# Reshaping a nanobody against PstB 1

The starting design was a 126-residue nanobody (VHH) directed at the phosphate import ATP-binding protein PstB 1 of Streptococcus mutans serotype c.

Target: MTEPILKVNDLSVYYGKKKALHSVSIDFYPNEITSLIGPSGSGKSTLLRAINRMGDLNPEVTVTGSIIYNGHNIYSRRTDTVELRKEIGMVFQQPNPFPMTIYENVVYGLRLKGVKDKKILDEAVEKSLVGASIWDEVKDRLHDSAIGLSGGQQQRVCIARVLATSPKIILLDEPTSALDPISAGKIEDTLYGLKEKYTMLVVTRSMQQASRISNRTGFFLAGDLVEYGNTKEMFMNPQKQETEDYITGKFG

Starting nanobody: QVQLQESGGGLVQAGGSLRLSCAASERTSDFNFMGWFRQGPGKEREFAAAIFPLDDITYYADSVKGRFTISRDNDKNTVYLQMNSLKPDDTAVYYCAAVDLGLFVAPSSAELMEYWGQGTQVTVSS

The predicted pose of the binder on its target:
């Protein structure tokens, strides 16, 4: 019996008085890709940001309910958010490489942890760039600036940066929506190849992406989790009318 | 709790120079990133300059490249912004910002900054 790695219990999120998530309960499981789908404003990105507490940056945000990770509520007063975010990495919609070399982007997290041994750093760079499916494209230019890369290459460098610290969970917020279709396909293939080593939560508006890569899918609408389950079964036989309407294109 | 306090703002003639300071309650090497943002009259807050204390790698907005220099003194817990060749368009409230988050925050994203100072006014007269 597989225990959930994250248990979300009655989670509500407010921006000021506006309620963005309505008492959402959902469990996530180790070494699976879970997609969160739904229209703009559905709350799917709000949930992702609550999981690694990126919402804390906005003073208007308040959170009720709980998120249990490793037996502990991550919203307890004792939670060290810096340590939490080392275990729960995030990839944003817009590629956000640091203004430094590809090499330095990838090893930055290890160097913050005090790793100085060049052999260890070199191995981590190669392993992480291979894991992000970009090693062969950049292996001869590791000391070039990452900001000079294409958007698709930048996003894969950002994925490699996350992989280099060996996180337990990777959150991906529309990781391909700013990319051309070829680059998007490379990211999707990369995520699919990583799913046995990592737990991944992917927010996407692409039902085709969710259908191809995900073990489980959750459909969000207007702050509610409408339906959650096995991806293939949800797309073949949705249980809720709203889910069927979204999958068949009635929402746009 | 991390606190940031700016100083050094004021009135200066176009073409002049000014040096801003940001005193932090923690060592500058304890942050992933520190930087300066500015908000001109009727404008949104915009990125100006950043420093990554691990390697002292610096990054500048195009509008200030070559005129502004960011630096730090870890012993004084202070980040500096040397502003040269000032123009009236540089008139703004200048904010110090810092991030102790992880690997995920670009220095140019104001909405992702974790700590902010109170701001210091810089006015450049023609």
């Amino acid at each position: 019996m597989t225990e959930p790695i994250l248990k979300v219990n009655d989670l509500s999120v407010y921006y000021g008085k506006k309620k963005a998530l309505h008492s959402v309960s959902i469990d996530f499981y180790p070494n699976e890709i879970t997609s969160l789908i739904g229209p703009s404003g559905s709350g799917k990105s709000t949930l992702l940001r609550a999981i690694n507490r990126m919402g804390d940056l906005n003073p208007e945000v308040t959170v009720t309910g709980s998120i249990i990770y490793n037996g502990h509520n991550i919203y307890s007063r004792r939670t060290d958010t810096v340590e939490l975010r080392k275990e729960i990495g995030m990839v944003f919609q817009q590629p956000n490489p640091f203004p430094m070399t590809i090499y330095e982007n990838v090893v930055y997290g290890l160097r913050l942890k005090g790793v100085k041994d060049k052999k260890i750093l070199d191995e981590a760079v190669e392993k992480s760039l291979v894991g992000a499916s970009i090693w062969d494209e950049v292996k001869d230019r590791l000391h070039d600036s990452a900001i000079g890369l294409s958007g698709g290459q930048q996003q894969r460098v950002c994925i490699a940066r996350v992989l280099a610290t060996s996180p337990k969970i990777i959150l991906l917020d529309e990781p391909t929506s700013a990319l051309d279709p070829i680059s998007a396909g490379k990211i999707e293939d990369t995520l699919y190849g990583l799913k046995e080593k990592y737990t991944m939560l992917v927010v996407t508006r692409s039902m085709q992406q969710a259908s191809r890569i995900s073990n489980r899918t959750g459909f969000f609408l207007a702050g509610d989790l409408v339906e959650y389950g096995n991806t293939k079964e949800m797309f073949m036989n949705p249980q809720k009318q709203e889910t069927e309407d979204y999958i068949t294109g009635k929402f746009g | 709790q991390v606190q940031l306090q700016e100083s050094g703002g004021g009135l200066v003639q176009a073409g002049g120079s000014l040096r801003l300071s940001c005193a932090a309650s923690e060592r500058t090497s304890d942050f992933n990133f520190m930087g300066w943002f500015r908000q001109g009259p009727g404008k949104e807050r915009e990125f100006a300059a950043a420093i990554f204390p691990l390697d002292d790698i610096t990054y500048y907005a195009d509008s200030v490249k070559g005129r502004f220099t960011i630096s730090r003194d870890n012993d004084k817990n202070t980040v500096y912004l040397q502003m040269n060749s000032l123009k009236p368009d540089d008139t703004a409230v200048y904010y110090c910002a810092a991030v102790d988050l992880g690997l995920f925050v670009a220095p140019s994203s104001a909405e992702l900054m974790e700590y902010w100072g109170q701001g210091t006014q810089v006015t450049v007269s023609s």

Residues are numbered sequentially along each chain, not by an antibody scheme. All structures were modelled, and every verdict on binding is a prediction rather than a measurement.

CDR2 lay across the target's Phe98–Pro99–Met100 loop and the helix bearing Tyr108 and Arg111. Asn32 of CDR1 hydrogen-bonded to target Tyr108, while CDR3 reached target Leu57, Arg85, Asn96 and Pro99. Each candidate was made from, and compared with, the best design so far, called the parent.

## The CDR3 and CDR2 surfaces

The first candidate was Leu103→Lys + Leu112→Val in CDR3. Leu103 had no steady contact, and the binder's Leu112 grazed target Met54, Leu57 and Phe92. The calculation strongly disfavored the pair. No reliable pose emerged, leaving the cause uncertain, though lysine may have been unwelcome near the target's positive Arg85.

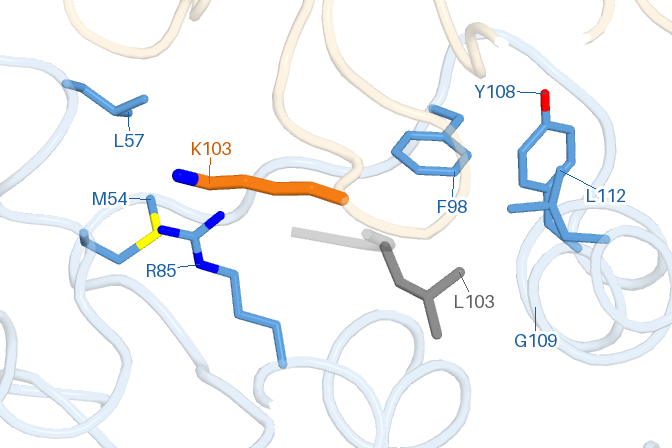
Leu103→Lys overlaid on the parent's pose near target Met54, Arg85 and Phe98, with the old side chain gray, the new one orange and target residues blue. Here and below, any dashes link polar atoms that lie close in one sampled model; some don't hold up in repeat predictions, and the text doesn't count them.

In CDR2, Phe52→Met + Leu54→Ile replaced a ring resting on target Phe98, Pro99, Met100 and Tyr108, and a leucine against target Tyr108 and Arg111. The modelled interaction got weaker, and the binder could not be placed with confidence. Both substitutions preserved hydrophobicity, suggesting that shape also mattered.

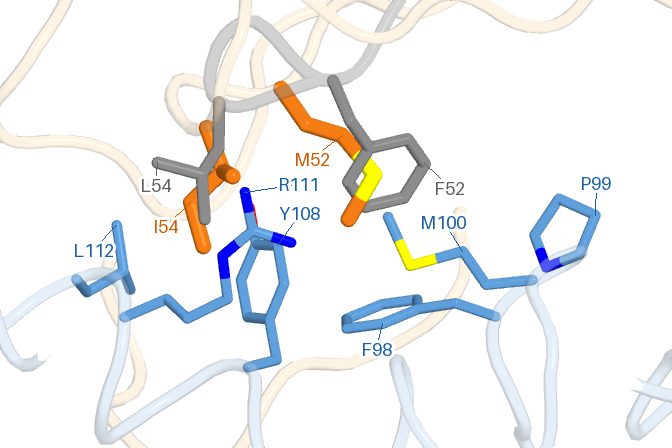
Phe52→Met + Leu54→Ile beside target Phe98, Pro99, Met100, Tyr108 and Arg111.

Phe31→Leu + Leu103→Met changed a CDR1 and a CDR3 residue, neither in steady contact with the target. The calculation favored this candidate, which became the parent. Leu31 still made no lasting contact, but Met103 packed against target Met54 and Arg85, and the binder's Phe104 gained target Thr165. Methionine's longer, flexible chain plausibly bridged a gap, although it was not tested alone.

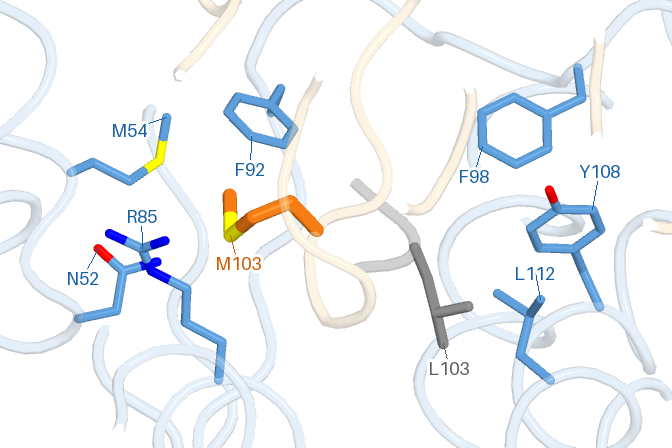
Leu103→Met among target Met54, Arg85, Phe92 and Phe98.

## Around target Phe98 and Phe92

Phe104→Ser + Leu112→Ile came next. The binder's Phe104 lay against target Phe98, Gly109, Arg161, Val162 and Thr165, with a backbone hydrogen bond to Asn96, and its Leu112 touched target Phe92. The modelled interaction became much weaker, with no dependable pose. Serine probably left the ring's space unfilled, but the isoleucine may have contributed.

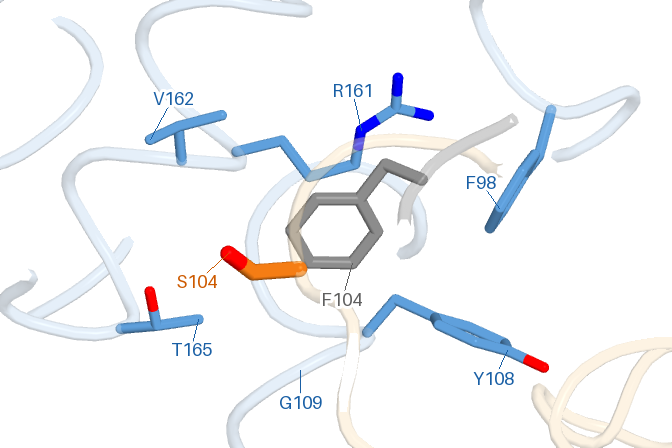
Phe104→Ser overlaid on the parent's pose near target Phe98, Arg161, Val162 and Thr165.

Phe52→Ser + Asp100→Trp exchanged the ring covering the target's Phe98 loop and an aspartate touching target Val82. This was heavily disfavored by the calculation. Ser52 only brushed target Tyr108, Trp100 found no steady partner, and the binder's Asn32 lost its backbone hydrogen bond to Tyr108. Added bulk in one place apparently could not replace packing lost in another.

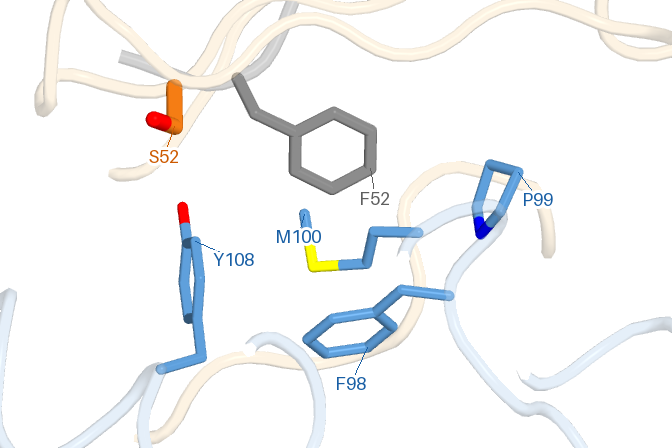
Ser52 in place of Phe52, facing target Phe98, Pro99, Met100 and Tyr108.

In Ile57→Ala + Leu112→Ile, the original binder residues contacted target Met100 and Phe92, respectively. The modelled interaction weakened sharply, and the pose was uncertain. Alanine may have been too short to reach Met100, but this candidate shared Leu112→Ile with an earlier large loss, so that substitution was also suspect.

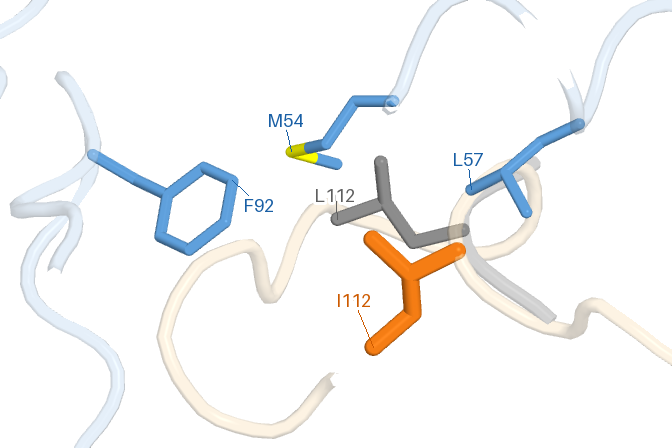
Leu112→Ile overlaid on the parent's pose beside target Met54, Leu57 and Phe92.

## The helices bearing target Arg85 and Tyr108

Asn32→Leu + Gly102→Phe altered the hydrogen-bonding partner of target Tyr108 and a glycine that skimmed target Val82 and Arg85. The modelled interaction got stronger, and both substitutions were carried forward. Leu32 kept the backbone hydrogen bond and packed against target Phe98 and Tyr108. Phe102 spread over target Val82, Arg85, Lys86, Gly109, Lys113 and Thr165. Lysine and arginine have long hydrocarbon stems that can support a ring, so both changes probably buried more nonpolar surface.

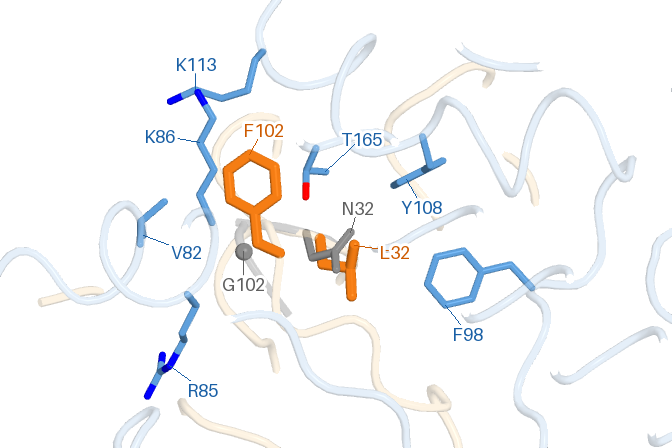
Asn32→Leu + Gly102→Phe with target Val82, Arg85, Lys86, Phe98, Tyr108 and Lys113.

Asp100→Ala + Leu101→Pro followed. Asp100 touched target Val82 and formed a salt bridge with Arg85, while Leu101 contacted target Val82, Leu112 and Lys113. Favored by the calculation, this candidate became the new parent. Ala100 merely grazed Val82, and Pro101 retained only that partner. The binder's Phe102 gained target Leu112 but lost Thr165, its Met103 gained target Leu57, and its Phe104 lost target Val162. These exchanges did not clearly explain the gain, though proline may have stiffened the loop in a useful shape.

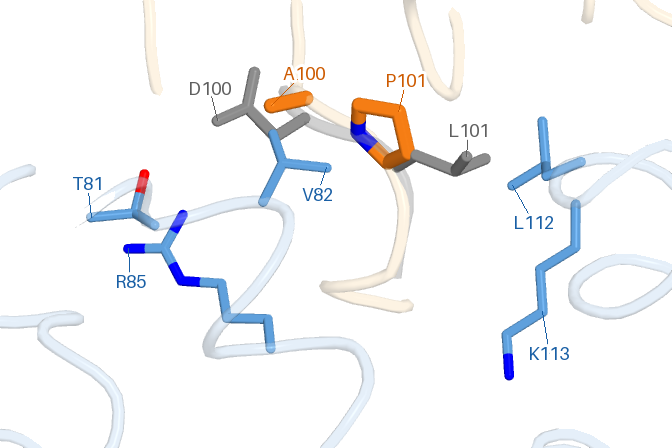
Asp100→Ala + Leu101→Pro near target Val82, Arg85, Leu112 and Lys113.

## The Phe98 patch and the far end of CDR3

Phe52→Val + Phe104→Asp replaced two binder rings that both leaned on target Phe98. The modelled interaction was far weaker, and no trustworthy pose was found. Although aspartate could in principle pair with target Arg161, losing both rings and putting a charge on a largely nonpolar patch probably cost too much.

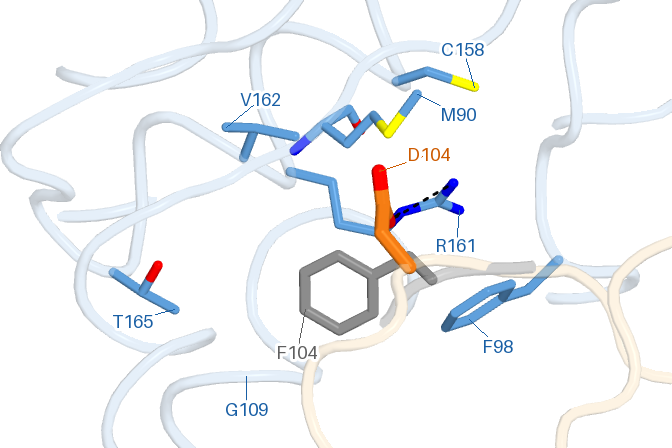
Phe104→Asp among target Phe98, Arg161, Val162 and Thr165.

Met113→Val + Glu114→Met changed a residue that brushed target Leu57 and one that formed a salt bridge with target Arg85. The calculation disfavored it by a wide margin. Val113 packed against target Met54, Leu57 and Phe92, and the binder's Ala106 and Tyr115 gained contacts. However, Met114 only grazed Leu57, which the binder's Met103 no longer reached. The lost salt bridge may have outweighed the new packing.

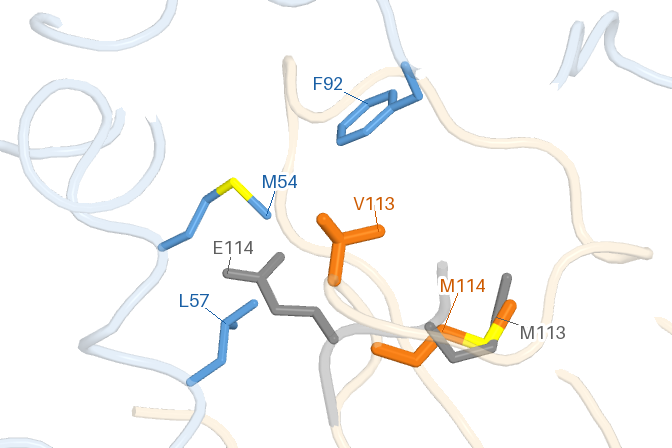
Met113→Val + Glu114→Met beside target Met54, Leu57 and Phe92, with the parent overlaid on the candidate's pose.

## The surface around target Gly109 and Tyr108

Phe104→Leu + Met113→Thr involved the ring against target Phe98, Gly109, Arg161 and Thr165, and the methionine lightly touching target Leu57. The modelled interaction weakened. Leu104 kept the Asn96 backbone hydrogen bond and added one to Arg161, but packed only against Phe98, while Thr113 stayed peripheral. Leucine seemingly covered too little of the site.

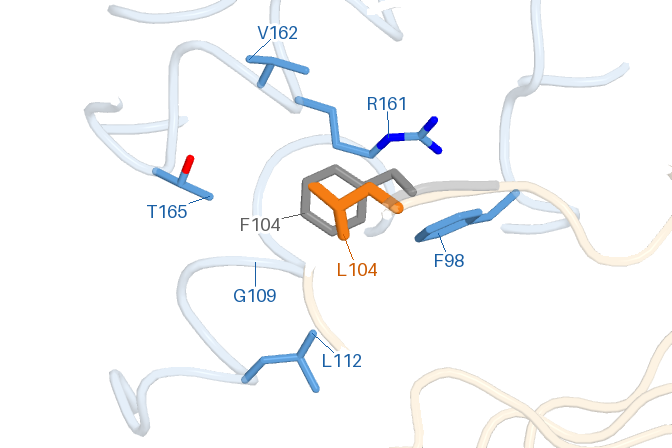
Phe104→Leu near target Phe98, Gly109, Arg161 and Thr165.

Phe102→Arg + Phe104→Met swapped that same ring and the one spanning target Val82, Arg85, Lys86, Gly109, Leu112 and Lys113. The pair was disfavored by the calculation. Arg102 touched only Arg85, perhaps repelled by its positive surroundings. Met104 contacted target Phe98, Tyr108 and Arg161 but lost the Asn96 hydrogen bond, and the binder's Pro101 and Met103 also shed contacts.

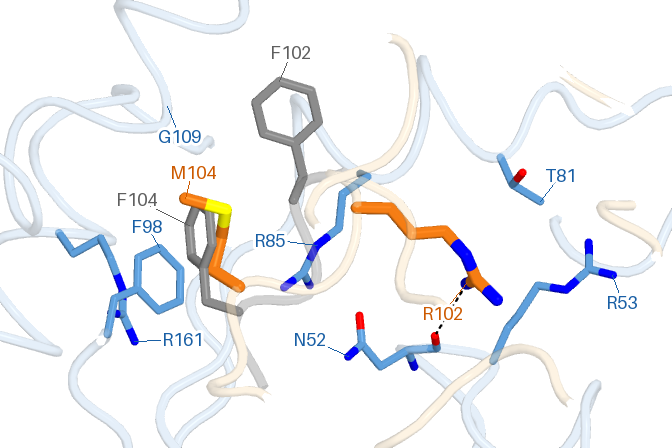
Phe102→Arg + Phe104→Met with target Arg85, Phe98, Gly109 and Arg161.

Phe52→Leu + Asp55→Asn changed the ring over the target's Phe98 loop and an aspartate that paired with target Arg111 while lying near the like-charged Glu104. A weaker modelled interaction resulted. Leu52 held target Phe98 and Tyr108 but lost Pro99 and Met100, which Asn55 only skimmed along with Tyr108 in Met100's case. Any relief from repulsion apparently did not repay the lost salt bridge and packing.

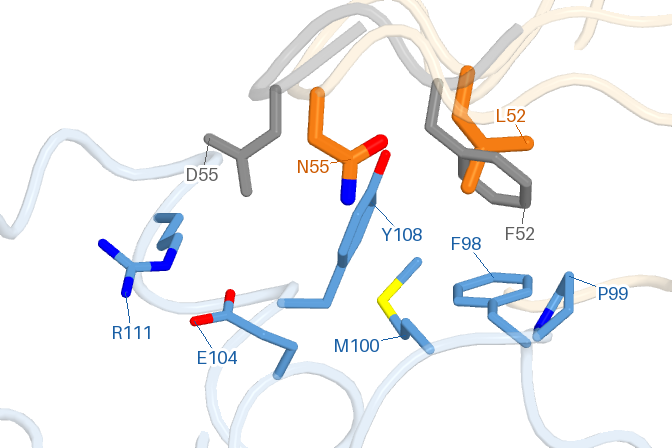
Phe52→Leu + Asp55→Asn beside target Phe98, Met100, Glu104, Tyr108 and Arg111.

Phe102→Ile + Phe104→Leu put branched aliphatic side chains in place of the CDR3 rings that met at target Gly109. The calculation strongly disfavored this. Ile102 reached only target Arg85, while Leu104 packed against target Phe98 and Arg161 and kept backbone hydrogen bonds to Asn96 and Arg161. Neither covered Gly109, suggesting that hydrophobicity could not replace a ring's breadth.

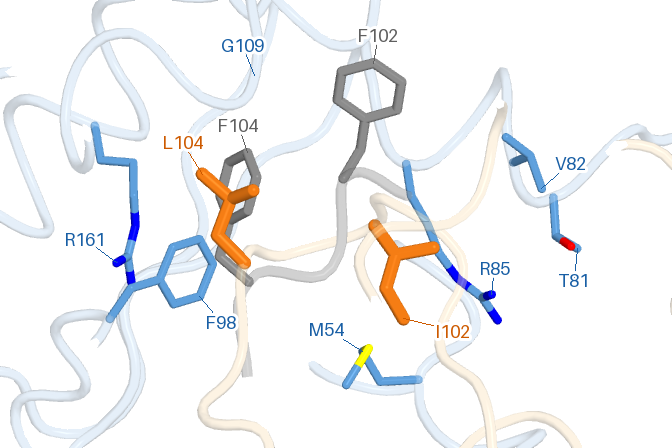
Phe102→Ile + Phe104→Leu near target Val82, Arg85, Phe98, Gly109 and Arg161.

## The whole interface

The best design carried Phe31→Leu + Asn32→Leu + Asp100→Ala + Leu101→Pro + Gly102→Phe + Leu103→Met. Its modelled interaction was far stronger than the starting design's, and its interface was predicted with confidence.

Final nanobody: QVQLQESGGGLVQAGGSLRLSCAASERTSDLLFMGWFRQGPGKEREFAAAIFPLDDITYYADSVKGRFTISRDNDKNTVYLQMNSLKPDDTAVYYCAAVAPFMFVAPSSAELMEYWGQGTQVTVSS

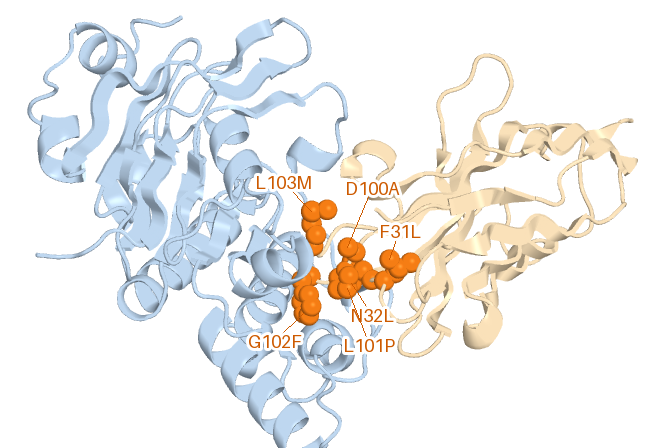
The final complex, with the target pale blue, the binder pale orange and side chains that differ from the start as orange spheres.

Since substitutions always came in pairs, preferences at single positions remain inferences. The predictions favored phenylalanine at binder position 52 over the target's Phe98–Met100 loop, at 102 between the helices bearing target Arg85 and Lys113, and at 104 against target Phe98 and Arg161. Around those rings they favored nonpolar support from the binder's Leu32, Leu54, Ile57 and Met103, with compact Ala100 and Pro101 in CDR3. They also favored keeping the binder's acidic Asp55 and Glu114 opposite target Arg111 and Arg85.

The calculation disfavored candidates that replaced any of the three rings, put positive charge at binder positions 102 or 103, or gave binder position 112 a β-branched side chain. Above all, the predictions favored broad aromatic coverage of this target, edged by nonpolar packing and well-placed negative charges.